# A minibinder against a Nitrososphaerota anthranilate phosphoribosyltransferase protein

The target is an anthranilate phosphoribosyltransferase protein from Nitrososphaerota, possibly a single domain of it: MTDAYVMLNCELGAEAEIVEKLKELEQVVDVFETIGTHDMLVKLQAENFEKIREIVSWNIQKLDKVRSTATLIKKDN

The starting design is a 76-residue minibinder: GIPEVEIYVDTPEPTPEVIGEKIILAIYMAAEEYPEEDAPVTVRFNGKFTIEILASPKIKKLAKELIALLFKKLNQ

The two are predicted to dock like this:
Amino acid sequence: MTDAYVMLNCELGAEAEIVEKLKELEQVVDVFETIGTHDMLVKLQAENFEKIREIVSWNIQKLDKVRSTATLIKKDN
Amino acid sequence: GIPEVEIYVDTPEPTPEVIGEKIILAIYMAAEEYPEEDAPVTVRFNGKFTIEILASPKIKKLAKELIALLFKKLNQ
Repeated sequence: MTDAYVMLNCELGAEAEIVEKLKELEQVVDVFETIGTHDMLVKLQAENFEKIREIVSWNIQKLDKVRSTATLIKKDN
Repeated sequence: GIPEVEIYVDTPEPTPEVIGEKIILAIYMAAEEYPEEDAPVTVRFNGKFTIEILASPKIKKLAKELIALLFKKLNQ
């Protein structure tokens, strides 16, 4: 299993809508609001590094009203 | 094996603020795996540059406190 965190920015007022969509993904462990340089922090767990990148690209970055993402992926071992 | 943590960071804008936040989060991720050990943390940004950190338990505790201030779970 591979842990990752995705920091994202979204359009103002879209937070609840995006949280609802994120929680539909089985790989999303937790969602946090932030007061730093991003609007939300999303914790992911997936099979491997490539699966994390796939989820970010297709399931998170493609969400309507998501403006940008930054991803931290822990290497297994 | 020797405790160590390697974190890959993809970020579109590696400004000093963004880098700083990612380093704090990377130390926090190391604390999740090795909370009470000294473990080297290697943080690789966009395949361009690398920052190595010797993260003591004291530094990990500080990172946990900073993350708790900056990030709050959405309504339970």

All structures and binding effects here are predictions, and experiments might show something different.

## The site

The site consists mostly of β-strands. The binder's first strand forms backbone hydrogen bonds with target T71, I73 and K75, and its C-terminal segment does so with target V31, E33 and I35. Its first helix covers a largely hydrophobic patch formed by target Y5, M7 and L72. Each mutant is made from, and compared with, the best design so far, called the template.

## L25R

Binder L25, in the first helix, rests against target Y5, M7 and L72. The arginine mutant scores far below the template. It has no reliably predicted binding mode, probably because this patch cannot accommodate a buried charge.

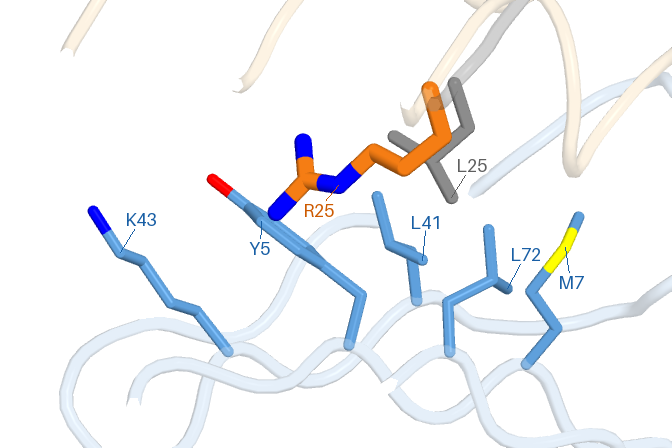
L25R overlaid on the earlier pose, with the old side chain gray, the new one orange, and target Y5, M7, L41, K43 and L72 blue. In every panel, a dashed line is a polar contact in that particular model; a bond that most other predictions lack is treated as absent in the text.

## L70V

In the second helix, binder L70 touches target I35 and shares a backbone hydrogen bond with it. Valine is predicted to impair binding severely. The complex becomes uncertain; a shorter, β-branched residue may disturb both the packing and the backbone pairing.

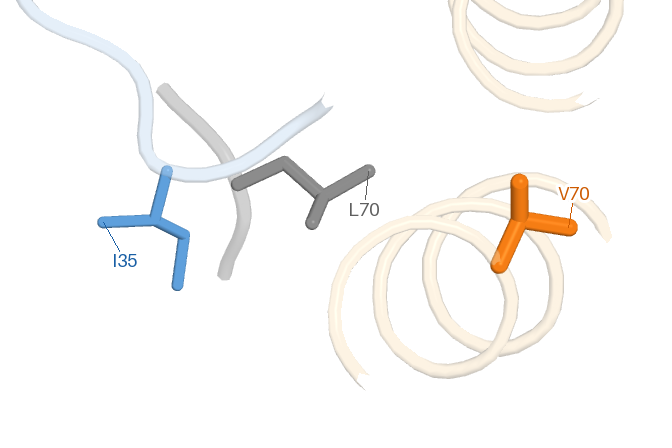
L70V overlaid on the earlier pose, beside target I35.

## I7R+D10M

On the binder's first strand, I7 contacts target L72 and K74, while D10 forms a salt bridge with target R53 and a backbone hydrogen bond with target T71. The double mutant scores far below the template and cannot be placed with confidence. Charge beside target L72 or loss of the salt bridge could each be responsible.

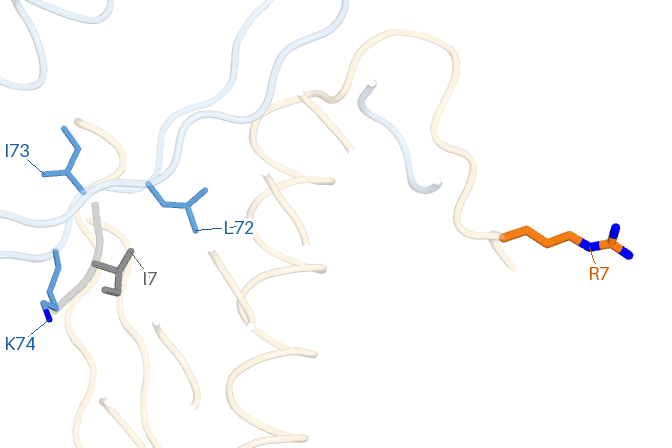
I7R overlaid on the earlier pose, near target L72, I73 and K74.

## D10E

This substitution lengthens binder D10, the partner of target R53 and T71, by one methylene group. It is predicted to improve binding and enters the template. Glutamate keeps the salt bridge and backbone bond, while binder F71 loses contact with target F32. Longer reach may allow better ion-pair geometry, though the contacts alone do not explain the gain.

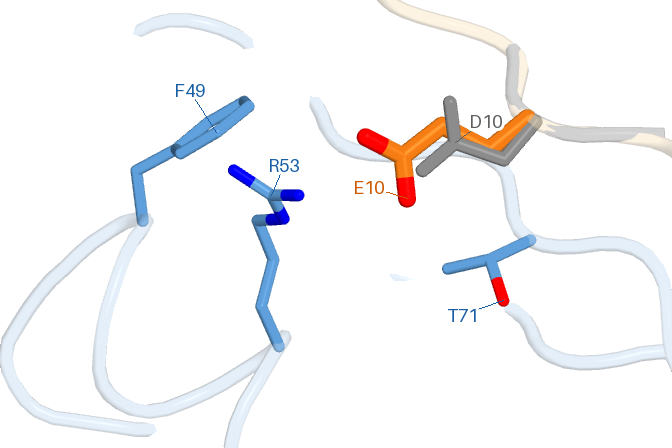
D10E with target F49, R53 and T71.

## P12Q

Binder P12 lies in a loop that grazes target T69. With glutamine here, the design scores below the template. The new residue meets target S68 and hydrogen-bonds to the backbone of target T69, but these additions may not repay the loss of proline's rigidity.

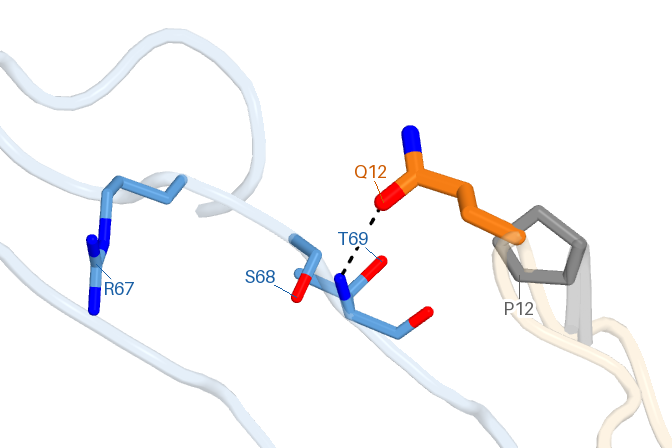
P12Q with target R67, S68 and T69.

## K72R

Binder K72, in the fourth strand, pairs through its backbone with target E33. Arginine leaves predicted binding about the same and is not kept. It has no persistent target contact, while binder L25 gains one with target M7 and binder F71 with target F32, perhaps in compensation.

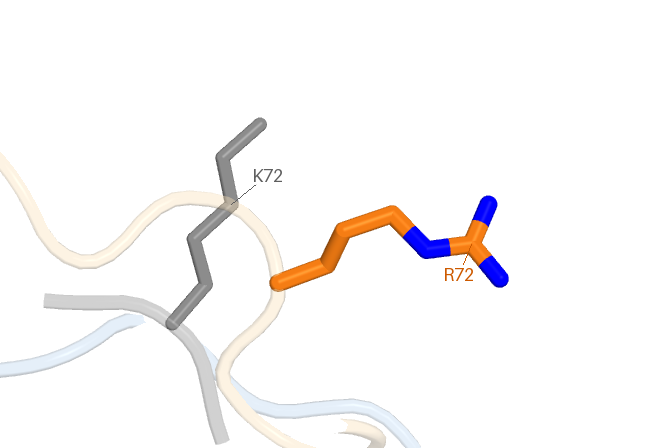
K72R with the old binder overlaid on the new pose and no target residue near enough to draw.

## Y8E

The first-strand residue Y8 lies against target F49 and K75 and shares a backbone hydrogen bond with target I73. Replacing it with glutamate is predicted to impair binding. Those contacts persist, but binder E6 loses its salt bridge to target K75. Glutamate probably suits target F49 less well than a ring does, and may compete for the lysine.

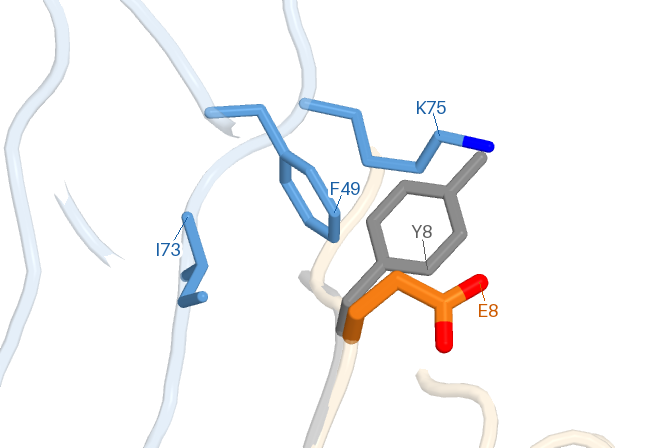
Y8E with target F49, I73 and K75.

## P12Q+K22A

Binder P12 skims target T69, and binder K22, in the first helix, contacts target M7 and L72 and hydrogen-bonds to target H38. This mutant scores above the template, and both substitutions are carried forward.

Q12 only brushes target T69, and A22 retains just the contact with target L72. Binder E21 now bonds to target H38, binder L25 reaches target M7, and binder E10 lies against target R53. Binder V18 and F71 lose contact with target T37 and M7, respectively. Since P12Q alone scores below the same template, the gain points to K22A, at least alongside Q12. Removing a long, charged side chain may let the helix settle onto the hydrophobic patch.

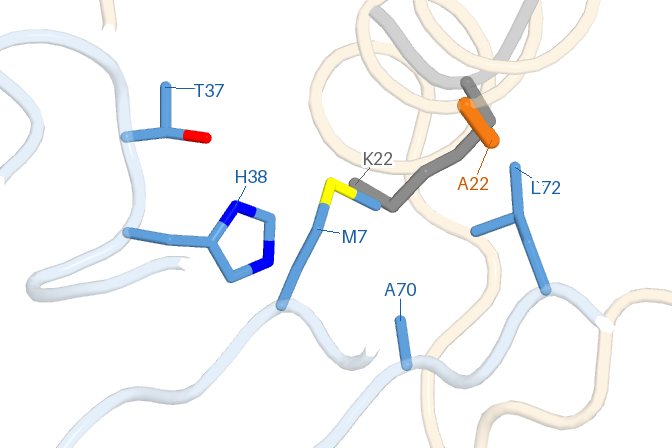
K22A with target M7, T37, H38, A70 and L72.

## E21Q

From the first helix, binder E21 touches target M7 and T37 and hydrogen-bonds to target H38 and to both the side chain and backbone of T37. The glutamine mutant scores about level with the template, which stays. Q21 keeps target M7 and H38 but releases T37, and binder L74 loses target V19. The negative charge appears dispensable.

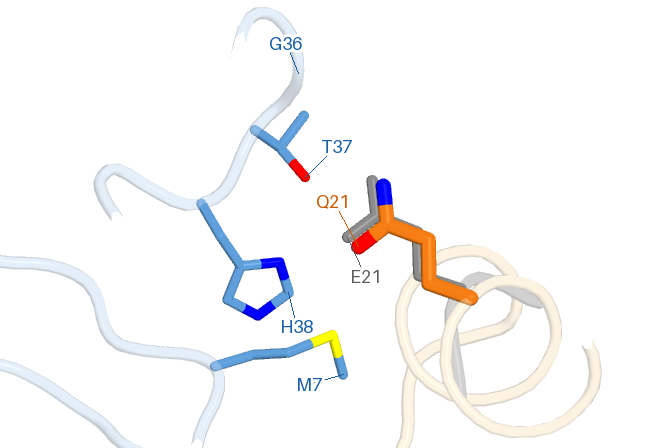
E21Q with target M7, G36, T37 and H38.

## P14L+E21Q

Here the substitution at binder E21, beside target M7, T37 and H38, accompanies one at binder P14, a loop residue with no lasting target contact. Predicted binding hardly changes, and neither is adopted. L14 also stays out of the interface, while Q21 touches target M7 and bonds to target T37 and H38, suggesting that an amide can stand in for the acid.

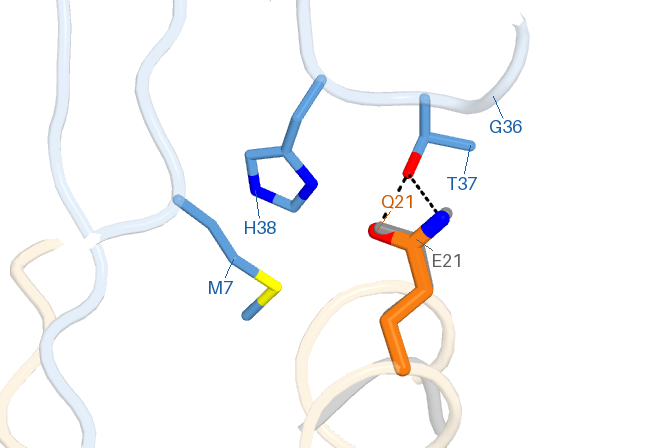
E21Q in the double mutant, with target M7, G36, T37 and H38.

## K72R with Q12 and A22 present

Binder K72 still pairs with the backbone of target E33 in the current template. The arginine mutant scores about the same, and lysine remains. This time the hydrogen bond survives, as is plausible for an interaction that uses no side-chain atoms.

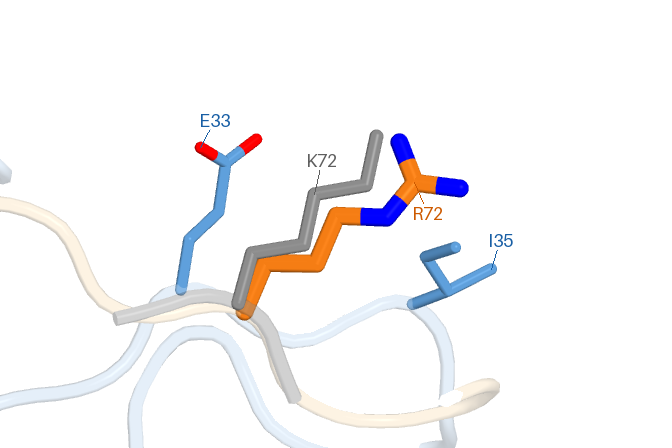
K72R with target E33 and I35.

## E17K

Binder E17 leans on target T37 from the first helix. Reversing its charge has little predicted effect, so the template stands. Lysine makes the same contact, which apparently does not depend on charge.

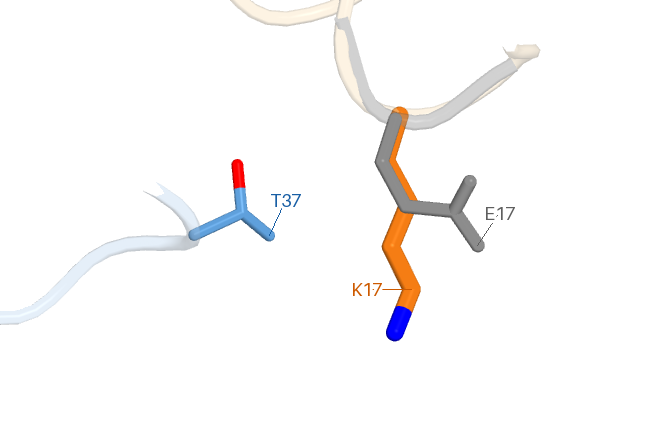
E17K beside target T37.

## M29P

Further along that helix, binder M29 spans target Y5, L72 and K74. Proline is predicted to impair binding. It reaches only target K74; binder E32 also loses its hydrogen bond to target Y5 and salt bridge to target K43, and binder V5 leaves target K74. Although binder E21 gains contact with target G36, proline probably costs more by removing hydrophobic reach and distorting the helix.

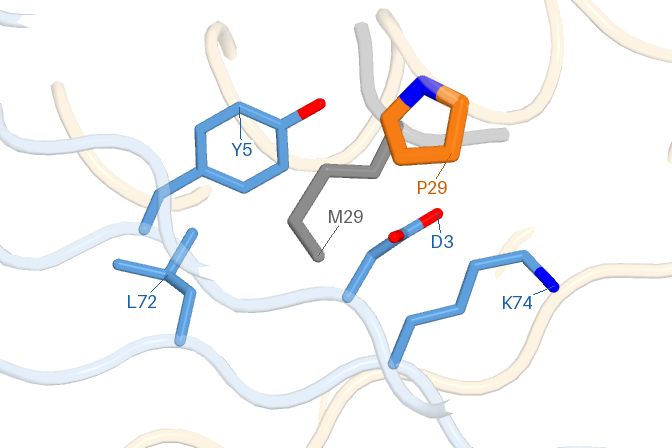
M29P with target D3, Y5, L72 and K74.

## E6D

Binder E6, on the first strand, engages target K75 through packing, a backbone hydrogen bond and a salt bridge. Aspartate scores on a par with the template and is not retained. Of the three interactions only the salt bridge disappears, and binder K72 gains packing against target E33. This ion pair seems to contribute little.

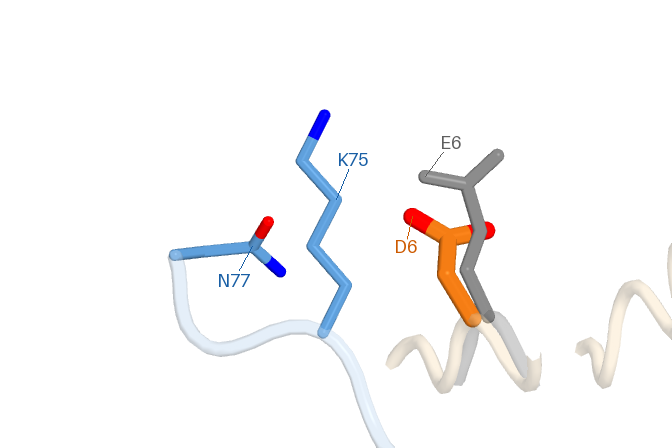
E6D with target K75 and N77.

## L69F

In the second helix, binder L69 makes only glancing contact with target I35. Phenylalanine leaves predicted binding essentially unchanged, so leucine stays. The ring does rest against target I35, but the contact may be too peripheral to matter.

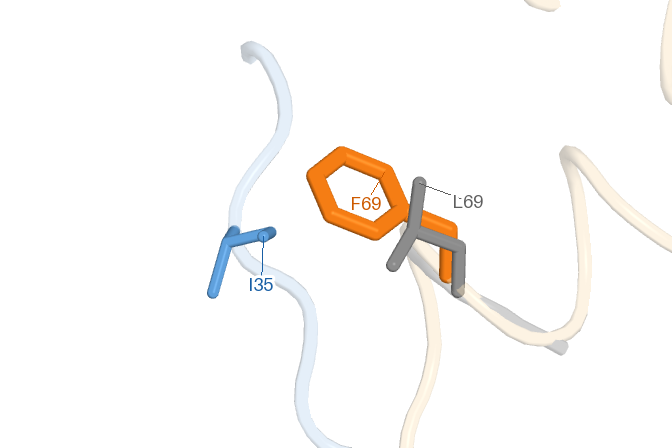
L69F beside target I35.

## L70F

The backbone of binder L70 hydrogen-bonds to target T34 and I35 in this template. The phenylalanine mutant scores much the same and is set aside. F70 keeps the bond to target I35 and adds packing there, but loses the bond to target T34. Unlike valine, leucine and phenylalanine are long and unbranched at the β-carbon, which may explain why both fit.

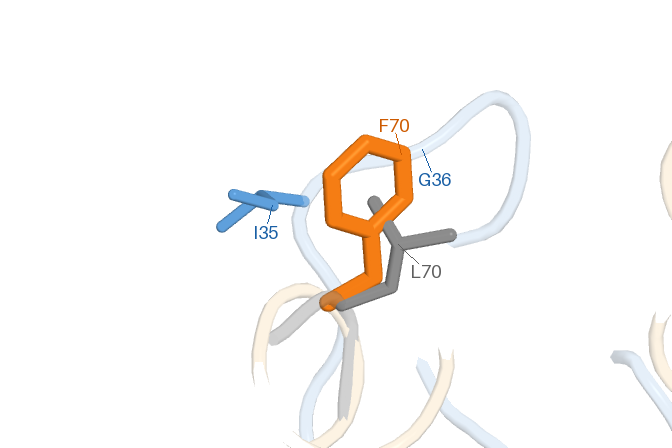
L70F with target I35 and G36.

## I7R+E21D

Binder I7 sits against target L72 and K74, and binder E21 reaches target M7, T37 and H38. Together, the substitutions are predicted to impair binding greatly, and no dependable complex emerges. I7R is the likelier cause, since both mutants containing it fare badly, but it is never tested alone and the shorter D21 may contribute.

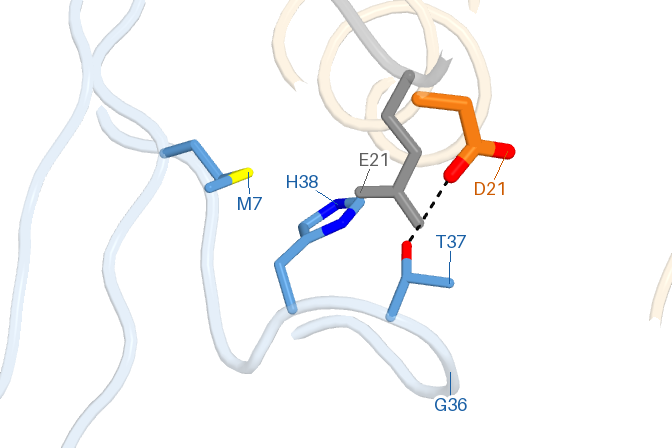
E21D with target M7, G36, T37 and H38.

## E21R+E33N

In the first helix, binder E21 hydrogen-bonds to target T37 and H38, and binder E33 forms a salt bridge with target K74. The mutant scores close to the template and does not replace it. R21 touches only target M7, N33 meets target K74 without an ion pair, and binder V5 loses that lysine. The lost polar interactions may be worth little, although opposing effects could also cancel.

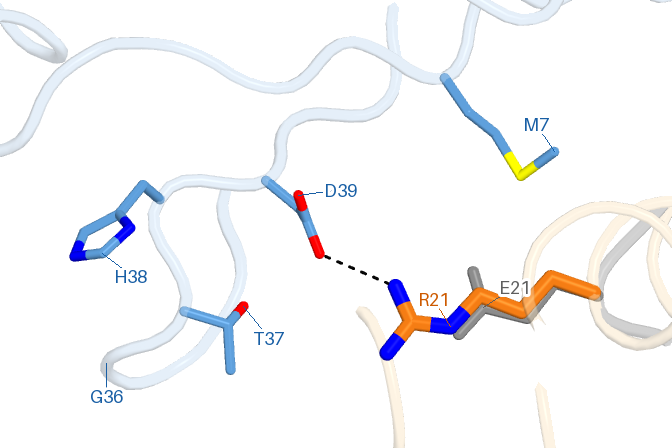
E21R with target M7, G36, T37, H38 and D39.

## The resulting design

The best design carries D10E+P12Q+K22A: GIPEVEIYVETQEPTPEVIGEAIILAIYMAAEEYPEEDAPVTVRFNGKFTIEILASPKIKKLAKELIALLFKKLNQ

It scores far above the starting design, and its interface is predicted with confidence.

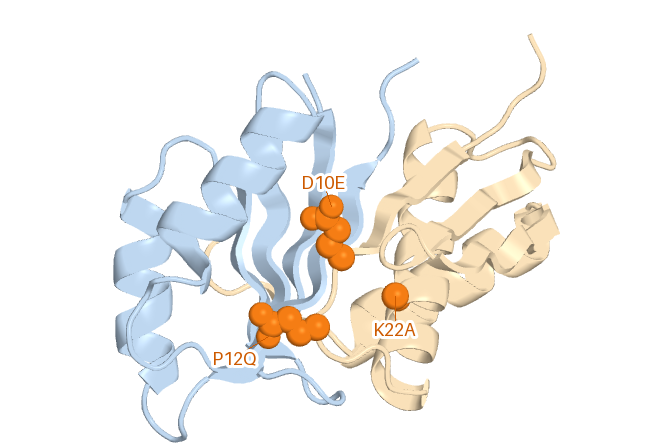
The final complex, with the target pale blue, the binder pale orange and the side chains changed by D10E+P12Q+K22A as orange spheres.

## What this target wants from a binder

The predictions favor backbone pairing along two target segments, with hydrophobic side chains covering target Y5, M7 and L72. Binder E6, Y8 and E10 supply one pairing, and binder L70, K72 and L74 the other. Binder I7, L25 and M29 provide nonpolar cover, extended by binder F71 over target F32 and L41.

Among the binder residues compared, the preferred choices are aromatic tyrosine at 8, the longer acid at 10 facing target R53, small alanine at 22, and leucine or phenylalanine at 70. Binder positions 6, 17, 21, 69 and 72 tolerate some variation, and extra contacts alone do not ensure better predicted binding.

The predictions argue against arginine at binder position 25 and probably 7, glutamate at 8, proline at 29, valine at 70, and glutamine at 12 without the accompanying alanine at 22.